Mutating a nanobody against a Fusobacterium YcaO domain-containing protein

The target was a YcaO domain-containing protein from Fusobacterium, possibly a single domain of it: MEEQSILNYCIKNFLKNYNTQPRFKASVDSKYIEVELFFSQGDLNPISVGFCSNYNSLNEGYCTAAINAFKNLDSSLLP

The starting nanobody, numbered sequentially along its chain, was: QVQLQESGGGLVQPGGSLRLSCAASGTISGLDHAGWYRQAPGKERELVASIVSDGETYYAESVEGRFTISRDNVKNTLYLQMNSLKPEDTAMYYCRDYRTFSWGQGTQVTVSS

Modelled complex:
Amino acid sequence: MEEQSILNYCIKNFLKNYNTQPRFKASVDSKYIEVELFFSQGDLNPISVGFCSNYNSLNEGYCTAAINAFKNLDSSLLP
Amino acid sequence: QVQLQESGGGLVQPGGSLRLSCAASGTISGLDHAGWYRQAPGKERELVASIVSDGETYYAESVEGRFTISRDNVKNTLYLQMNSLKPEDTAMYYCRDYRTFSWGQGTQVTVSS
């Protein structure tokens, strides 16, 4: 799935640039998915957030929102 | 350090309207990338509406068509226009900046006959 591959690329770049695994917290409504992005060590505030609406499946929506969270943090993390 | 101040809450009757404001000060972040959340008694804080830097907006199903998020980037102010208010909208309303993830102290909205 293209969205999953893009997400995996972002996660690898994040690990390389920040030396930690990202953590995600999702909140789902019937109209949107919100994904908050965190450093893996923290329960602190998120470092970015991304949203998705009009998704065809929950997995697609989650991946898109997570990709958007990476883009909002640092667009160079994307392919 | 950003400071966020919500205002415009109050007591209204069902069907009424209120406009909430959130003013940002401190760091020069603006509220171009921000959202409104609410917390009703006994419930967790939930997203009501958000606006991202490119202008795209997102609304919870429970408020879509009744509430409108907007911003004034010159004034560093975020707005929530709330129309057709229902008792279920009673909550403390908070703004959140998505650049610092700071919260305001909240403004109370009470919808009661």

No affinities were measured here, and all structures and outcomes are computed predictions.

Mutant 1. With R96N, Y98F and F101L, all in CDR3, the binder was expected to bind far less tightly than the starting design. R96 had formed a salt bridge with target E36, Y98 had rested on target V49 and F51, and F101 had covered target P46 through V49. The mutant had no reliable pose. Losing a charge and a broad ring could both have mattered, and the starting design remained the current lead.

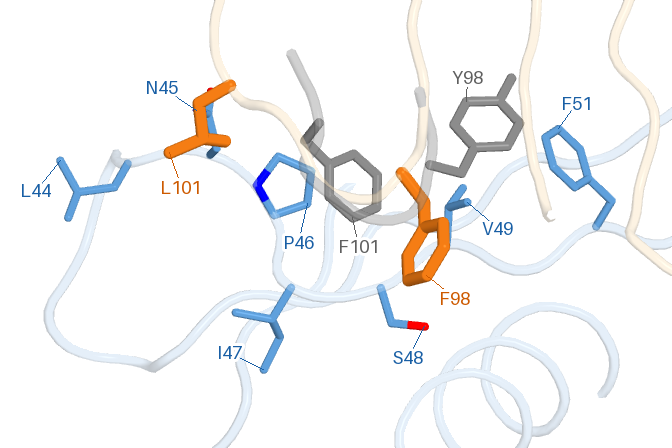
F101L and Y98F near target P46 to V49 and F51, laid onto the earlier pose, with old side chains gray, new ones orange and target residues blue. Throughout, dashed lines are the polar contacts of just the one model drawn; the text goes by what most predictions agree on, which may be fewer bonds.

Mutant 2. For V52N, R96Q and F101L, the predicted effect on binding was strongly unfavorable. V52, in CDR2, had touched target F51, and asparagine put a polar group at that spot. Glutamine is long, but lacks the charge with which R96 had paired with target E36. No convincing complex emerged, and we kept the current lead.

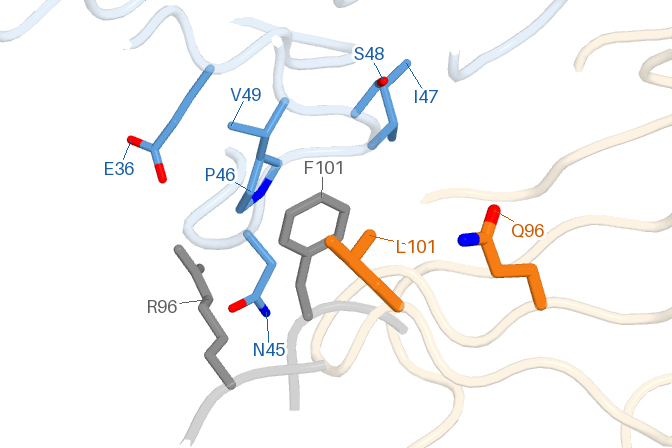
F101L and R96Q near target E36 and P46 to V49.

Mutant 3. Modelled engagement of the target by the S50I, Y58L variant waned sharply. Both CDR2 residues had lain against target F51, with Y58 also reaching target C52 and S53. The mutant could not be placed with confidence. A branched isoleucine may have crowded the space that serine fitted, though this pair did not isolate that effect.

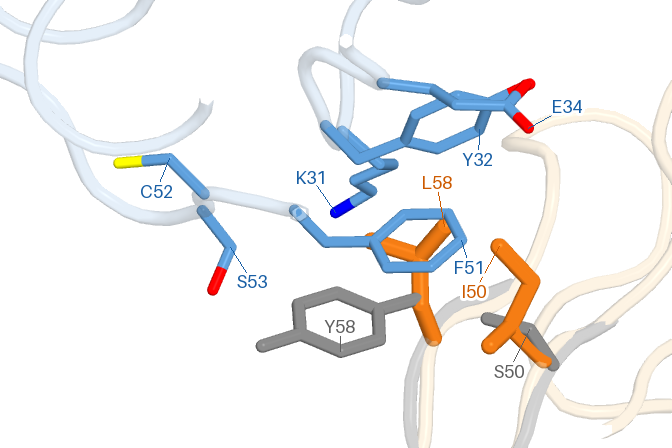
Y58L and S50I near target Y32, F51 and S53, laid onto the earlier pose.

Mutant 4. When it came to Y59R and Y98F, predicted binding suffered badly. Y59, in CDR2, had only grazed target D29, K31 and Y32, while Y98 had met target V49 and F51. The pose became uncertain. Arginine near target K31 might have been repelled, but the old contacts offered no clear explanation.

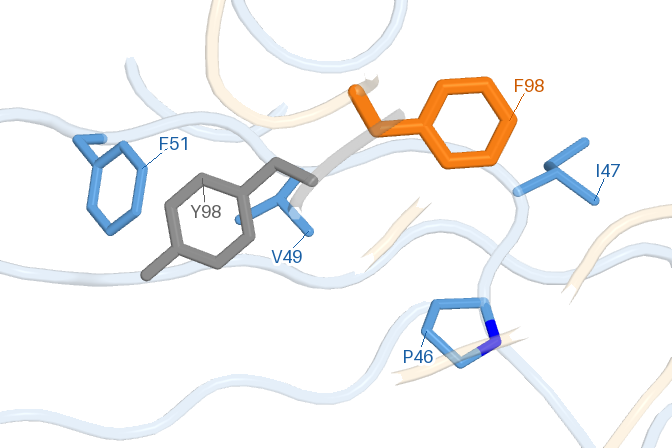
Y98F near target V49 and F51.

Mutant 5. With V52A, Y59L and R96T, the binder was expected to bind much more weakly. Alanine offered less surface to target F51, leucine replaced a peripheral ring, and threonine could not form a salt bridge with target E36. There was no dependable pose, and the missing charge was again a suspect.

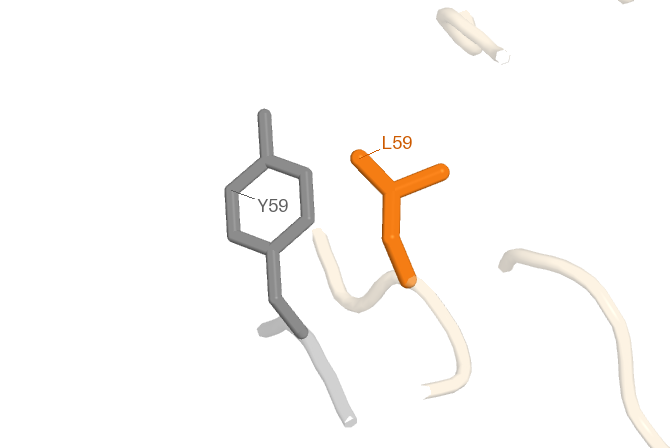
Y59L, with no target residue close enough to be drawn.

Mutant 6. The combination H33F, V52T and F101L was predicted to be highly unfavorable for binding. H33, in CDR1, had merely brushed target N72, and V52 had touched target F51. The model settled on no clear arrangement. Every mutant carrying F101L had now fared poorly, suggesting that leucine was a poor substitute for the ring along target P46 to V49. We still held the starting design.

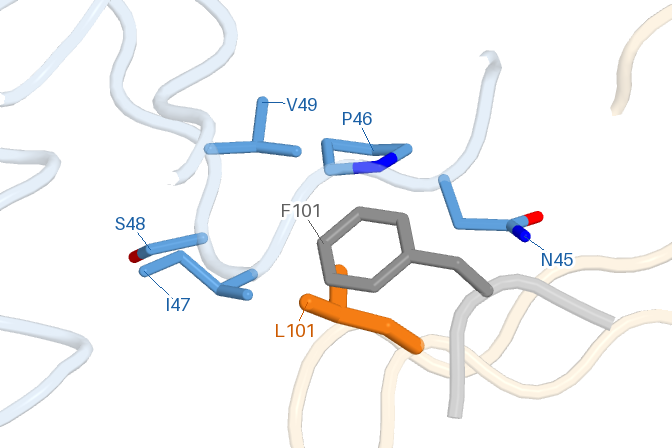
F101L near target P46, I47, S48 and V49.

Mutant 7. Computed engagement by the E56N, R96P variant fell steeply. E56, in CDR2, had made no lasting contact, whereas R96 had paired with target E36 and leaned on target P46. Proline removes the charge and restricts the backbone, so it was the likelier reason that no trustworthy pose remained.

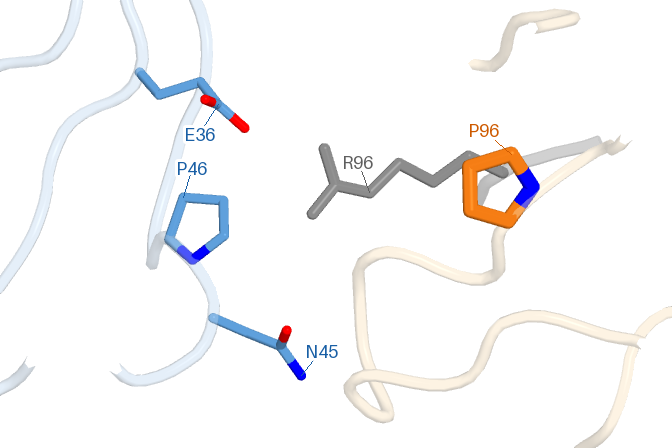
R96P near target E36 and P46, laid onto the earlier pose.

Mutant 8. On the matter of H33F and Y98N, predicted binding improved greatly. Where H33 had hardly touched the target, F33 settled onto target V49 and F51. The smaller N98 kept V49 but gave up F51, so CDR1 appeared to take over part of this hydrophobic patch from CDR3. R96 gained a salt bridge to target E34, and framework Y37 added close contact to its hydrogen bond with that residue. Since H33F had also been in mutant 6, its value seemed to depend on the accompanying mutations. This became the current lead.

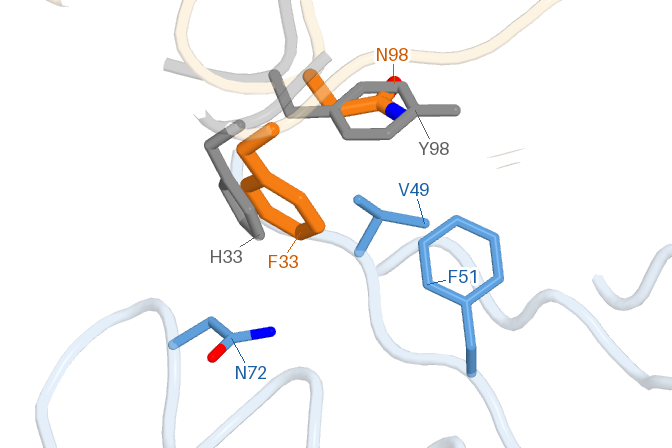
Y98N and H33F near target V49, F51 and N72.

Mutant 9. With V52T and Y59W, the binder was expected to bind more tightly. T52 lost valine's contact with target F51, W59 skimmed target D29, K31 and Y32 just as tyrosine had, and Y37 lost its added contact with target E34. The contacts did not explain the gain. Both mutations went forward into the current lead.

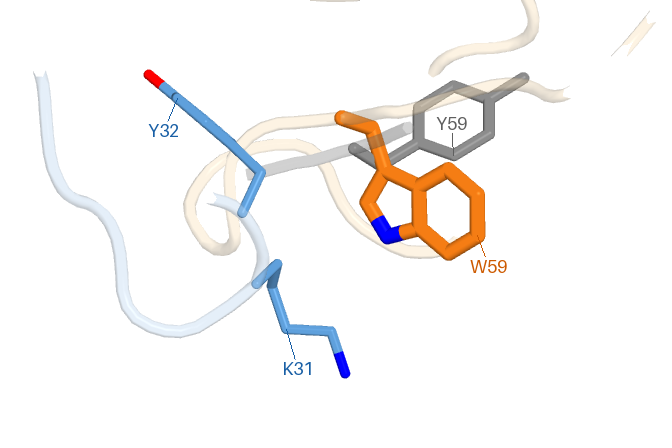
Y59W near target K31 and Y32.

Mutant 10. For S53D in CDR2 and R99K in CDR3, the predicted effect was about neutral. Neither position held a steady contact with the target before or after, so the added negative charge and the exchanged positive one apparently had no partner. Neither was kept.

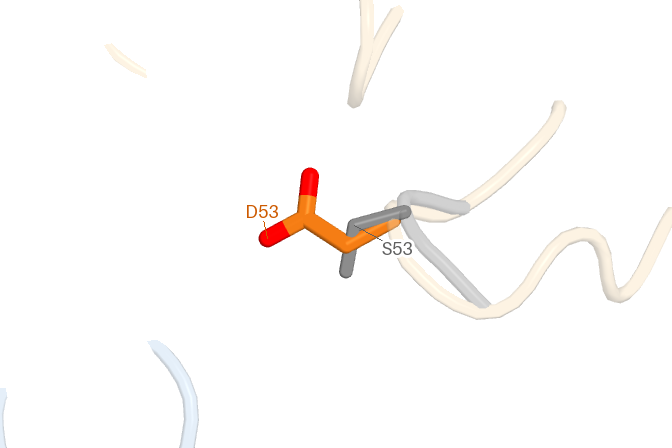
S53D, with no target residue close enough to be drawn.

Mutant 11. Modelled engagement by the W59H, F101P variant dropped markedly. W59 had been marginal to the interface, but F101 had spanned target P46 to V49. Proline offers much less surface and may have bent CDR3, which could explain why no well-defined complex was found.

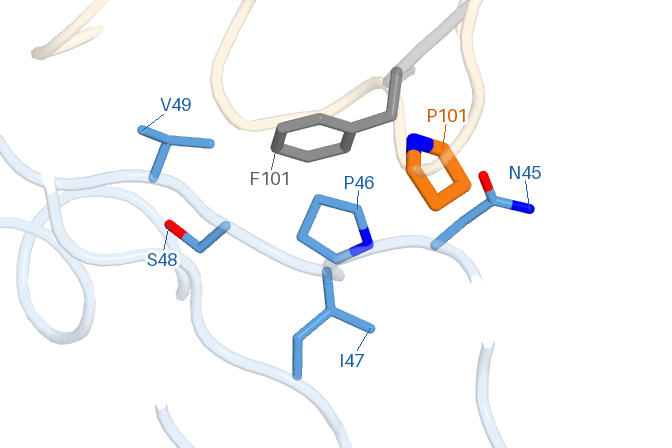
F101P near target P46 to V49.

Mutant 12. As for F33K and R96F, predicted binding suffered severely. F33 had contacted target V49, F51 and N72, and R96 had bridged target E34 and E36. The mutations put a charge against a hydrophobic patch and a hydrophobic ring against two acids. Either mismatch might have cost the mutant its reliable pose.

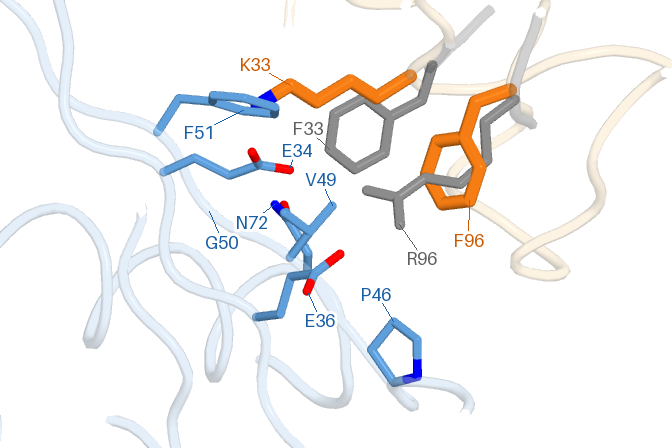
F33K and R96F near target E34, E36, V49 and F51, laid onto the earlier pose.

Mutant 13. With Y58F, W59Y and F101M, the binder was expected to bind far less tightly. Yet F58 still met target Y32, F51, C52 and S53, Y59 stayed peripheral, and M101 still covered target P46 to V49. Flexible methionine may have fitted less snugly than a ring, but the unchanged contacts could not account for the drop. The current lead remained mutant 9.

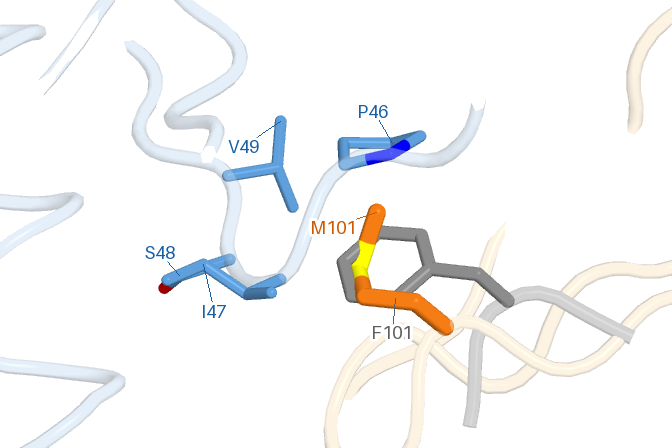
F101M near target P46, I47, S48 and V49.

Mutant 14. The set S53D, Y58L and N98H was predicted to be favorable for binding. Binder position 53, previously free, now formed a salt bridge with target K71 and a hydrogen bond with target N72. L58 kept target Y32, F51 and S53 while losing C52, and H98 added target F51 to its contact with V49.

Elsewhere in the binder, T52 reached target F51, Y37 regained close contact with target E34, and framework L47 made a backbone hydrogen bond to target Y32. S50 drew back from target F51, and E64 lay less closely against target K31. S53D had found no partner in mutant 10, so its companions may have shifted the fit enough to bring it within reach. All three mutations entered the current lead.

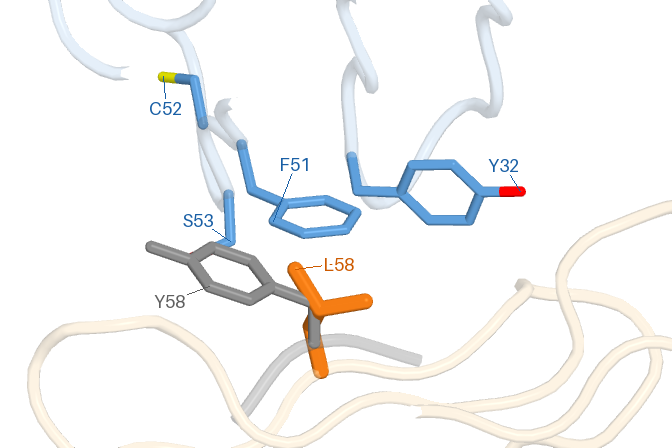
Y58L near target Y32, F51, C52 and S53.

Mutant 15. Computed engagement by the F33Q, D53G, F101W variant waned drastically. Glutamine made the contact with target V49 and F51 polar, glycine removed the side chain that had held target K71 and N72, and tryptophan enlarged the ring beside target P46 to V49. No credible pose survived, and any of the three could have been responsible.

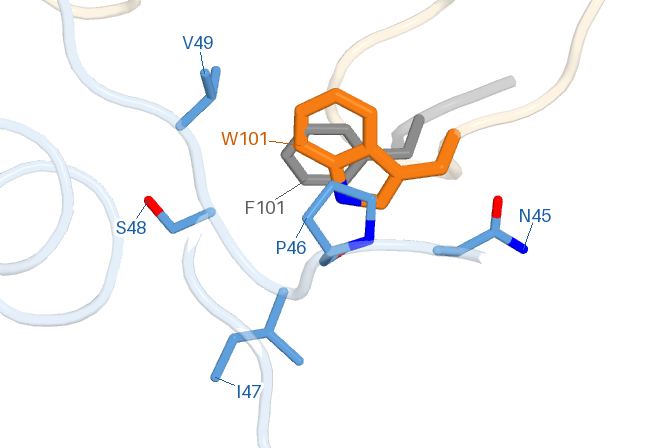
F101W near target P46 to V49.

Mutant 16. On the matter of D53F and R96Y, predicted binding suffered greatly. The binder's D53 had paired with target K71, and R96 with target E34 and E36. Neutral rings could replace none of those salt bridges, which probably explained the uncertain placement.

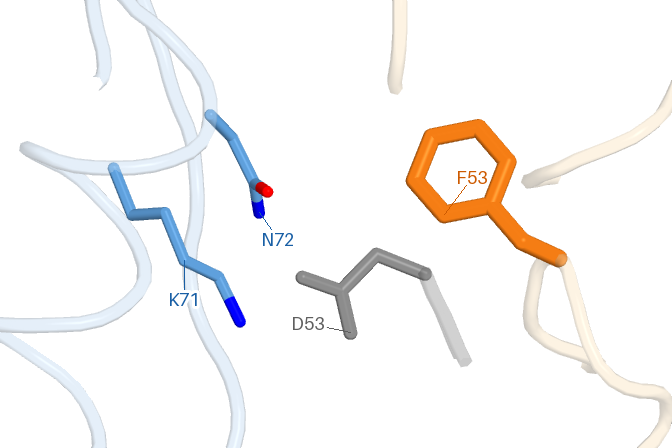
D53F near target K71 and N72, laid onto the earlier pose.

Mutant 17. With F33L, S50Q and L58E, the binder was expected to bind much less tightly. All three sites had bordered target F51, though S50 only lightly. The mutations removed a ring, lengthened a small side chain and brought a charge beside target Y32 and F51. The pose was unresolved, plausibly because this aromatic surface was now poorly matched.

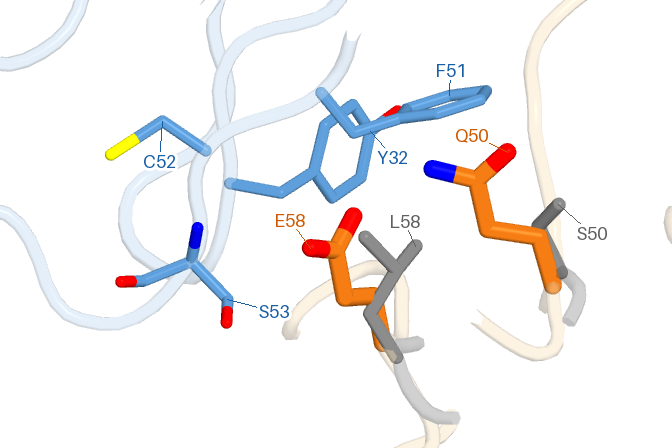
L58E and S50Q near target Y32, F51 and S53, laid onto the earlier pose.

Mutant 18. For F33D, W59Y and F101Y, the predicted effect was strongly unfavorable. Aspartate put a charge where F33 had covered target V49 and F51, position 59 had been peripheral, and Y101 added a hydroxyl beside target P46 to V49. The complex could not be modelled confidently, with the aspartate the most obvious suspect.

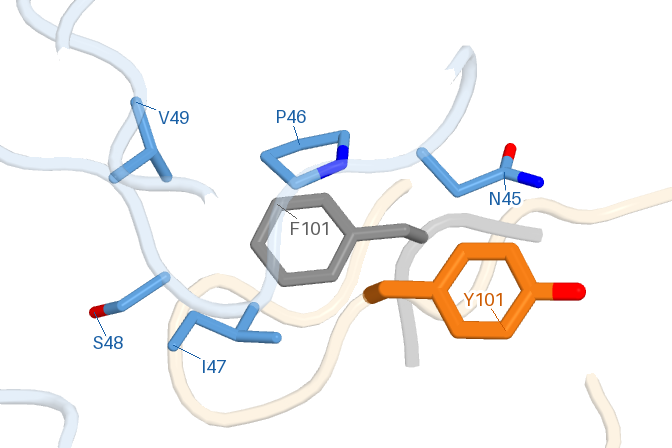
F101Y near target P46 to V49.

The best design overall was mutant 14, which carried H33F, V52T, S53D, Y58L, Y59W and Y98H relative to the start. It had a confidently modelled interface and was predicted to bind far better than the starting nanobody.

Its sequence was: QVQLQESGGGLVQPGGSLRLSCAASGTISGLDFAGWYRQAPGKERELVASITDDGETLWAESVEGRFTISRDNVKNTLYLQMNSLKPEDTAMYYCRDHRTFSWGQGTQVTVSS

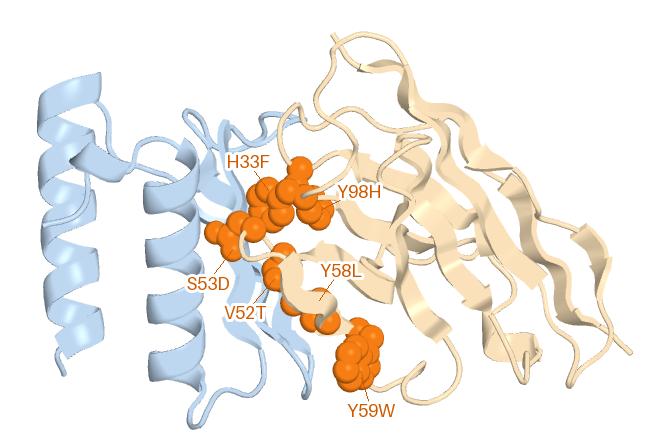
The final complex, with the target pale blue, the binder pale orange and side chains that differ from the start as orange spheres.

So what did this target want? The predictions favored hydrophobic cover for its exposed strand residues. Binder F33 and H98 shared target V49 and F51, L47 and L58 met target Y32 and F51, and T52 also touched F51. Phenylalanine at binder position 101 covered target P46 to V49, and every mutant that replaced it fared far worse.

Around that patch, the predictions favored complementary polar groups. Binder R96 paired with target E34 and E36, Y37 hydrogen-bonded to target E34, and D53 held target K71 and N72. In the framework, E61 hydrogen-bonded to target D29 and S30, and E64 paired with target K31, although no mutant tested those two.

The predictions argued against removing the positive charge at binder position 96, replacing F33 or F101, enlarging S50, or giving up D53 once it had found its partners. Because mutations always came in groups, these preferences were inferences, and a residue's value often appeared to depend on its neighbors.